Client: The target is allophanate hydrolase from Vibrionales.

Target sequence: MLRFELPITAQSLALVGYTANLIRYQFQTSIMNVTPSYCSILVDYLPYRISESQIIAQLHELMLNTDEHQPSKLSPKTITLPTYYSHRVGPDISRYESIGITLETLIELHTSEVYSVSAIGFAPSFAFLSGLNEKLKLPRLETPRVYVQKGSVGIADRQTAVYPNHSPGGWNIIGNCPLELYRPDSAEICPFNIGDSVKFESIDESTFLSLGGVIKEADKQ

Starting minibinder: MRYTLLFEARPENAERMRRFVRKYAGAFRAFERRYPGVSIVYDPERSMIRVTTESFEYIQHALLLIMLMLDQQKLPVDLTIRARPLN

The two are predicted to dock like this:
């Protein structure tokens, strides 16, 4: 059961929409494969008759600071994400190595696909990318990390994504993309639209650093 | 604004909640260190985890973290999300 005890404000609607988005998109595969009773959902306090879809739609409107009246006019585009695949920024590469997939093979399989943006998480701009090669399928971490570095490239089940900001997360981290993907101060906050194509391109450490990439020593923590 | 999350296990899942909290206690402490002003407290009599913070960003992070853990353990809970003005 899910209960909201919130005042009727824009921040309350944002929190409701964030929660609904997590339930709909972050746990979609797990919920489908498990008994629905594991997470009970009832909306008691914010507009008692608003559906999940209406909450998401209202929150989407509130998150857009610029009034774009024609959201569907843009042609689908291809976005290339330069990605540094290394143990220095991808602590879960070792999980693939433990099942016989070398770093070279991981890079080849991950970069050879053209992914599709199937969903966008409610702020930050977390784009869920479908089309992951079956050989790279891996379940989420049993214990999620309390901090996943901005730019981290992750895999969970049949999906891949880039963390546009730091957050907790349970995806298997295999690299880092140095591009600024969450731009709260720009007219285009998120470069992704549903239906866009996405491709990853392997870059070396020197290129990663020159693009503003940050390496944090995981072993020091 | 003070934000609160309440994750409450029903009586039939009280022992599972106790094991859950023990399993993730280290991660809860790490979260509190990473995100100052967040409190994650376990009430064993109610089989409940309570998260409190004044940060809108940090309550979203706590929600994500704990929901990921609950989903991984297949642990059913009742979730209350509360916000109250500071007075």
């Amino acid at each position: 059961m899910l209960r909201f005890e919130l005042p009727i404000t824009a921040q309350s609607l944002a929190l409701v929409g964030y929660t609904a988005n997590l339930i709909r998109y972050q746990f979609q595969t797990s919920i489908m494969n498990v008994t629905p009773s594991y997470c009970s959902i009832l909306v008691d306090y914010l507009p008692y008759r608003i559906s999940e879809s209406q909450i998401i739609a209202q929150l989407h409107e509130l998150m857009l600071n610029t009034d774009e009246h024609q959201p569907s006019k843009l042609s689908p585009k291809t976005i290339t994400l330069p990605t540094y695949y290394s143990h220095r920024v991808g602590p879960d590469i070792s999980r693939y190595e433990s099942i016989g997939i070398t770093l070279e093979t991981l890079i080849e399989l991950h970069t050879s696909e053209v992914y599709s943006v199937s969903a966008i998480g409610f702020a930050p701009s977390f784009a869920f990318l479908s089309g992951l090669n079956e050989k790279l399928k891996l379940p989420r971490l049993e214990t999620p990390r309390v901090y996943v570095q901005k730019g981290s490239v992750g895999i969970a089940d049949r999906q891949t994504a880039v963390y546009p900001n730091h957050s907790p997360g349970g995806w298997n981290i295999i690299g880092n993309c140095p591009l600024e993907l969450y731009r709260p101060d720009s007219a285009e906050i998120c470069p992704f639209n549903i239906g866009d194509s996405v491709k990853f391109e392997s870059i070396d450490e020197s290129t990663f650093l020159s693009l503003g990439g940050v390496i944090k020593e995981a072993d020091k923590q | 604004m003070r934000y609160t999350l309440l994750f409450e296990a029903r009586p039939e899942n009280a022992e599972r909640m106790r094991r859950f909290v023990r399993k993730y206690a280290g991660a809860f402490r790490a979260f509190e260190r990473r995100y100052p002003g967040v409190s994650i407290v376990y009430d064993p009599e109610r089989s409940m985890i309570r998260v409190t913070t004044e940060s809108f960003e940090y309550i979203q992070h706590a929600l994500l973290l704990i929901m990921l853990m609950l989903d991984q353990q297949k642990l059913p809970v009742d979730l209350t999300i509360r916000a109250r003005p500071l007075n």

Consultant: All the structures and binding outcomes here are computational estimates, and none has been measured.

Client: What does H61→F do? This histidine in the binder's second helix rests against target S167 and P168.

Consultant: Computed binding goes up, and this design becomes the current lead. F61 keeps those contacts and also reaches target H166. A nonpolar ring probably suits the proline and its neighbours in this loop better than a polar one.

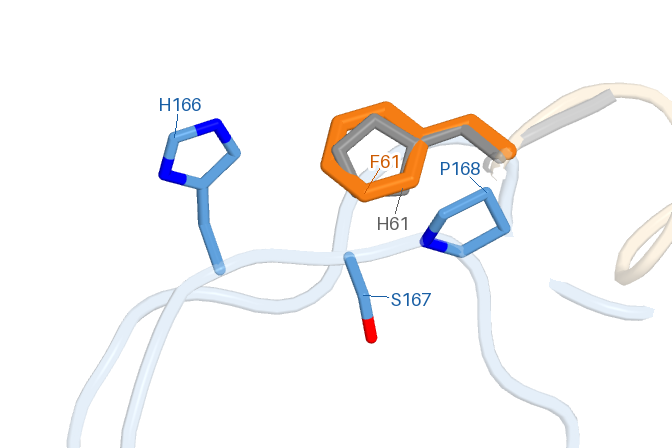
H61→F, with the old side chain in gray, the new one in orange, and target H166, S167 and P168 in blue. Each close-up shows one of several predicted models, with close polar atoms joined by dashes; the text follows the consensus of the predictions, so the two can differ.

Client: And I81→V, in the binder's fourth strand? The isoleucine touches target L2, F4, L15 and T19, while its backbone pairs with R3 and E5.

Consultant: Predicted binding is essentially unchanged, so I81 stays. Valine keeps the backbone hydrogen bonds and still meets target F4 and L15. Its lost reach to L2 and T19 seems to cost little.

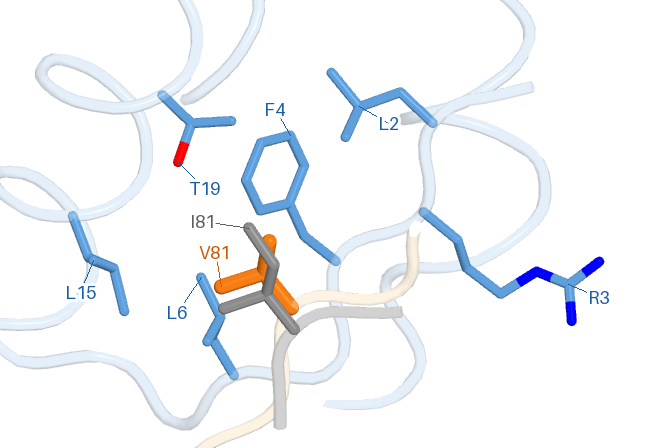
I81→V among target L2, R3, F4, L6, L15 and T19.

Client: Binder L65, in the second helix, sits against target P144, V146 and P168. What happens with L65→P?

Consultant: Predicted affinity is far lower, and the substitution is dropped. No reliable bound arrangement emerges, so there are no new contacts to describe. Proline lacks the backbone NH needed for helical hydrogen bonding, so it likely distorts the helix as well as removing leucine's nonpolar contacts.

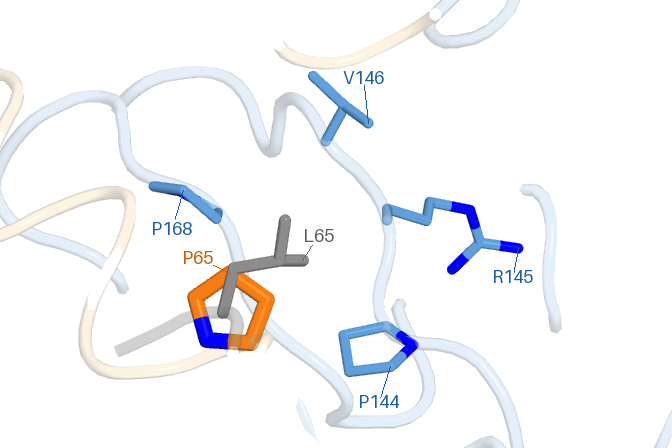
L65→P beside target P144, R145, V146 and P168.

Client: How about F56→Y? Early in that helix, the phenylalanine lies on target A14 and L15.

Consultant: Computed binding holds about level, and F56 remains. Tyrosine touches target Q11 and L15 and hydrogen-bonds to the L15 backbone. That bond may only repay the cost of taking the hydroxyl out of water.

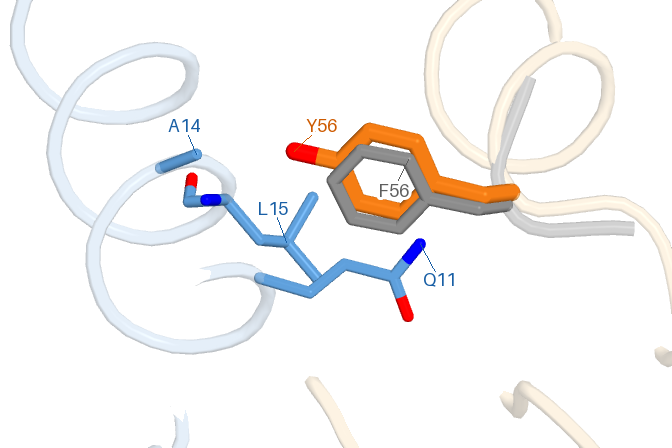
F56→Y near target Q11, A14 and L15.

Client: What about I81→F, at the strand position touching target L2, F4, L15 and T19?

Consultant: Predicted affinity is about the same, so the current lead stands. Like valine, phenylalanine retains the backbone pairing and the contacts with target F4 and L15. Nearby, binder R84 loses its salt bridge to target E5. The extra bulk appears to find nothing more to grip.

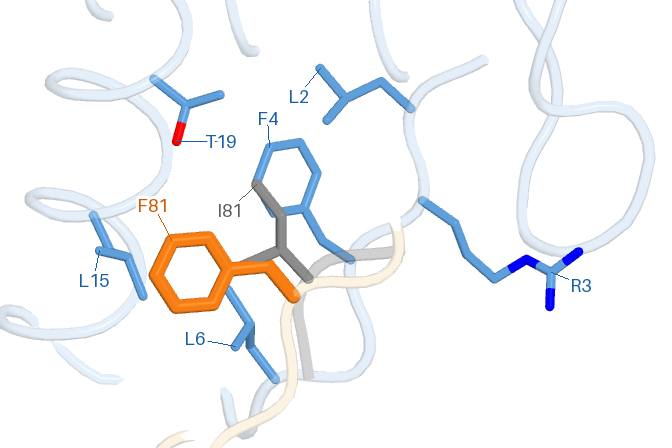
I81→F with target L2, R3, F4, L6, L15 and T19.

Client: In the second helix, binder M69 leans on target P144. How does M69→F fare?

Consultant: It is a much poorer predicted binder, so M69 is kept. The ring contacts target T143 as well as P144, but binder A30 loses target V146, and target R140 loses both its contact with binder L68 and its salt bridge with binder D71. A rigid ring may not fit where flexible methionine does, shifting the surrounding interface.

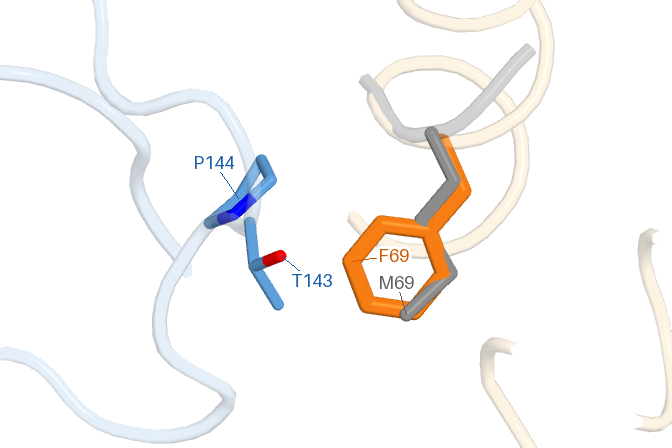
M69→F next to target T143 and P144.

Client: Binder A83, in the fourth strand, makes a backbone hydrogen bond with target E5. What comes of A83→F?

Consultant: There is no real change in computed binding, and alanine stays. The backbone bond persists, and the ring adds contacts with target L6, P7, Q11, S12 and L15. Elsewhere, binder M1 parts from target P7, and binder L63 from target T19. Those losses might offset the gain, but the contacts don't clearly explain the result.

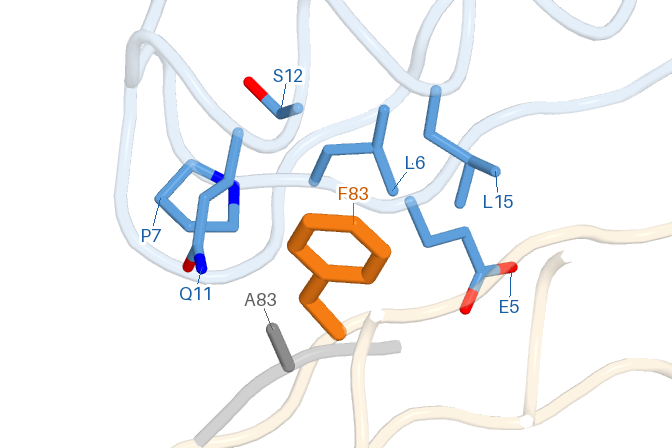
A83→F amid target E5, L6, P7, Q11, S12 and L15.

Client: And Y3→T? This tyrosine in the binder's first strand hydrogen-bonds to target Q11.

Consultant: The design is a comparable predicted binder and does not replace the current lead. Threonine loses the bond and only grazes target L15, while binder M1 trades target P7 for Q11. The tyrosine's hydrogen bond therefore looks dispensable.

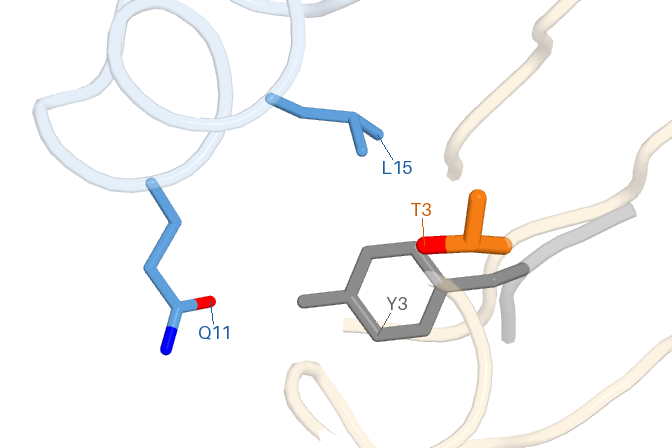
Y3→T with target Q11 and L15.

Client: Binder L64, midway along the second helix, contacts target L22 and P168. What does L64→H do?

Consultant: Predicted binding is reduced, so leucine is retained. Histidine touches target L22 and F122 and hydrogen-bonds to the P168 backbone, while binder L68 loses target R140. Placing a polar ring among these nonpolar side chains probably costs more than the new bond returns.

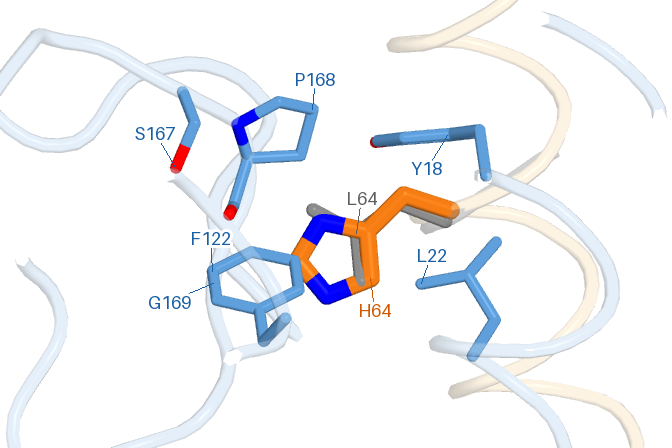
L64→H among target Y18, L22, F122, S167, P168 and G169.

Client: In the binder's first helix, R34 lies against target Y147. What about R34→L?

Consultant: Computed binding hardly moves, and R34 stays. Leucine touches target V146 as well as Y147, but binder A30 loses its own V146 contact. This may simply exchange one nonpolar contact for another.

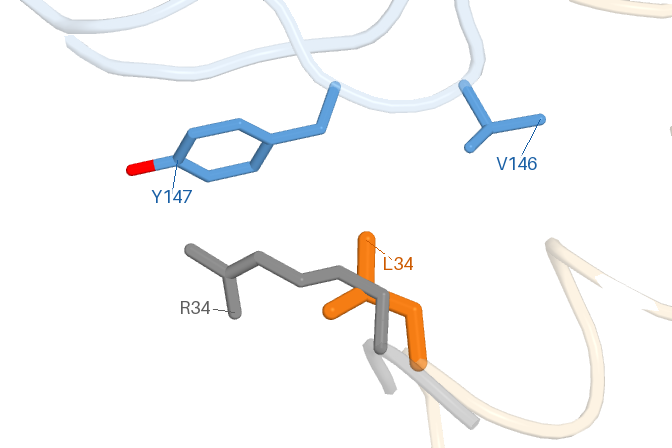
R34→L beside target V146 and Y147.

Client: How does T80→D turn out? The threonine, in the fourth strand, touches target R3 and E5.

Consultant: Predicted affinity is similar, so the substitution is not carried forward. Aspartate keeps contact with target R3, without forming a salt bridge, and loses E5. Any attraction to the arginine may be cancelled by repulsion from the glutamate.

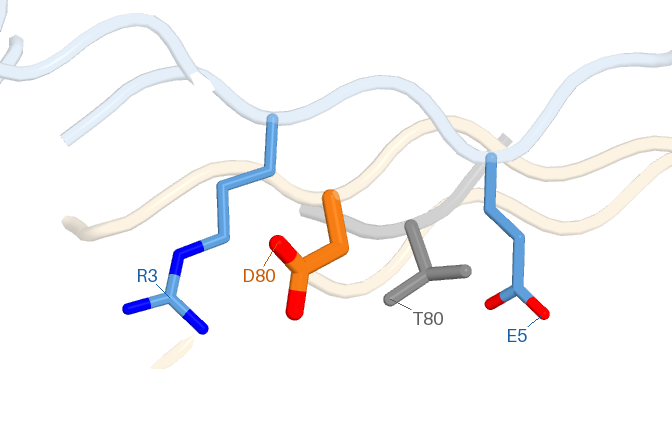
T80→D alongside target R3 and E5.

Client: And I81→L, replacing the isoleucine that meets target L2, F4, L15 and T19 with its isomer?

Consultant: Predicted binding is again about unchanged, and I81 remains. Leucine holds the same backbone bonds and the same contacts with target F4 and L15 as valine and phenylalanine do. Those shared features seem sufficient, with the exact nonpolar shape mattering little.

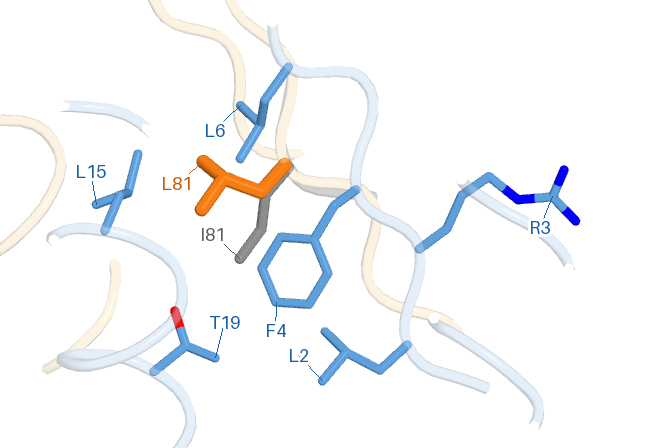
I81→L surrounded by target L2, R3, F4, L6, L15 and T19.

Client: Binder L68, in the second helix, touches target loop residues R140, P144 and G169. What happens with L68→Y?

Consultant: Predicted affinity is higher, making this the current lead, with F61 and Y68 together. Tyrosine lies against target R140, L141, P144 and G170 and hydrogen-bonds to the backbones of L141 and G170. Binder Q72 also gains hydrogen bonds to target R140 and the L141 backbone. The ring likely fills the space between the loops while its hydroxyl links them.

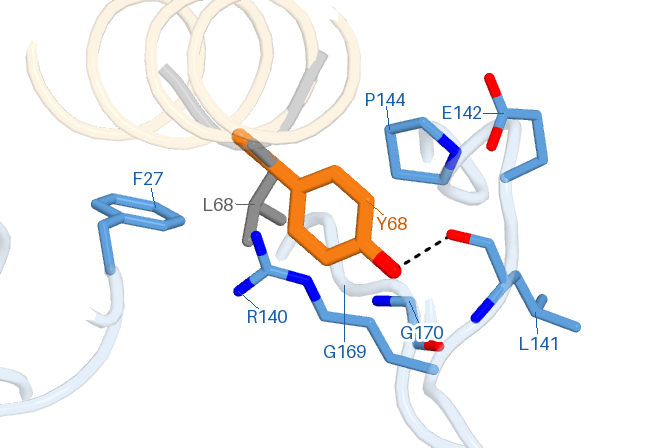
L68→Y with target F27, R140, L141, P144, G169 and G170.

Client: A helical turn further on, binder D71 touches target F27 and forms a salt bridge with R140. What does D71→Y give?

Consultant: Computed binding goes down, so D71 stays. Tyrosine still meets target F27 but cannot make the salt bridge, and binder Q72 loses its hydrogen bonds to target R140 and E142. The negative charge probably helps hold R140 in place for its other partners.

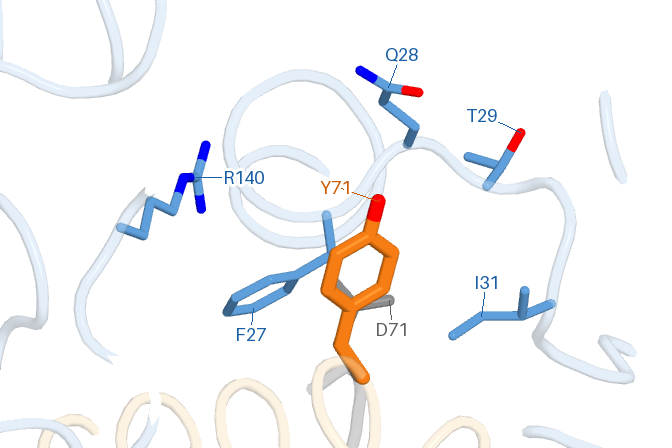
D71→Y near target F27, Q28, T29, I31 and R140.

Client: What about its neighbour, Q72→F? The glutamine lies against target R140 and hydrogen-bonds to R140, E142 and the L141 backbone.

Consultant: This is a better predicted binder, and F72 joins F61 and Y68 in the current lead. The ring gives up those hydrogen bonds and spreads across target R140, L141 and E142. Arginine and glutamate have nonpolar stems, and covering them along with the leucine may be worth more than polar bonds for which water competes.

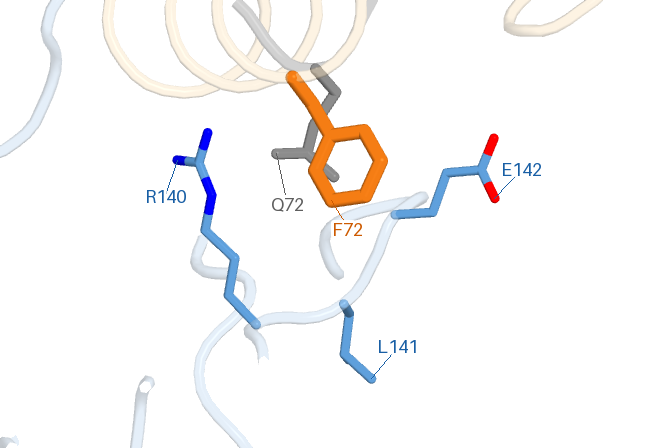
Q72→F against target R140, L141 and E142.

Client: And Y68→F? The tyrosine now contacts target F27, R140, L141, P144 and G170, with hydrogen bonds to the L141 and G170 backbones.

Consultant: Predicted affinity is lower, and Y68 is kept. Phenylalanine preserves most of the ring's contacts but loses target L141 and the hydrogen bonds, and binder F72 comes away from target R140. Since only the hydroxyl is removed, this suggests that it contributes in its own right.

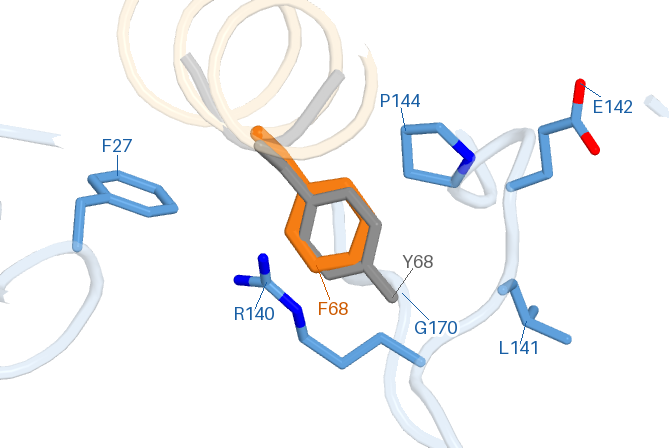
Y68→F among target F27, R140, L141, E142, P144 and G170.

Client: Which design is best overall?

Consultant: The one carrying H61→F, L68→Y and Q72→F, all in the second helix. Its predicted binding is greatly improved over the start, and its interface is modelled with confidence.

Final sequence: MRYTLLFEARPENAERMRRFVRKYAGAFRAFERRYPGVSIVYDPERSMIRVTTESFEYIQFALLLIMYMLDFQKLPVDLTIRARPLN

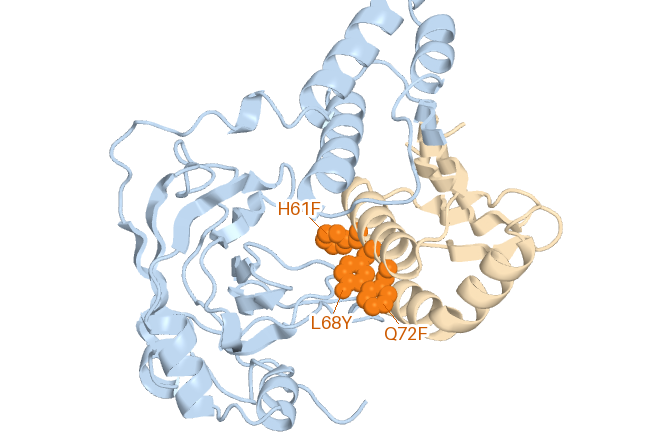
The whole final complex, with the target in pale blue, the binder in pale orange, and the side chains from H61→F, L68→Y and Q72→F as orange spheres.

Client: So what does this target want from a binder?

Consultant: The predictions favor an intact, largely nonpolar helix laid against target L22, F27 and the loops around P144 and P168. On the binder, they favor phenylalanine at 61 against target H166 to P168, phenylalanine at 72 across target R140 to E142, and tyrosine at 68, whose hydroxyl reaches the target backbone. They also favor keeping leucine at 64 and 65, flexible methionine at 69, and aspartate at 71 to pair with target R140.

The binder's fourth strand pairs with the backbone of the target's N-terminal strand in the models, and position 81 accepts each nonpolar side chain tried. The substitutions at binder positions 3, 34, 56, 80 and 83 leave predicted binding about the same, even where they add contacts. The predictions argue against proline at 65, polar histidine at 64, a bulky ring at 69, trading the charge at 71 for a ring, and removing the hydroxyl at 68.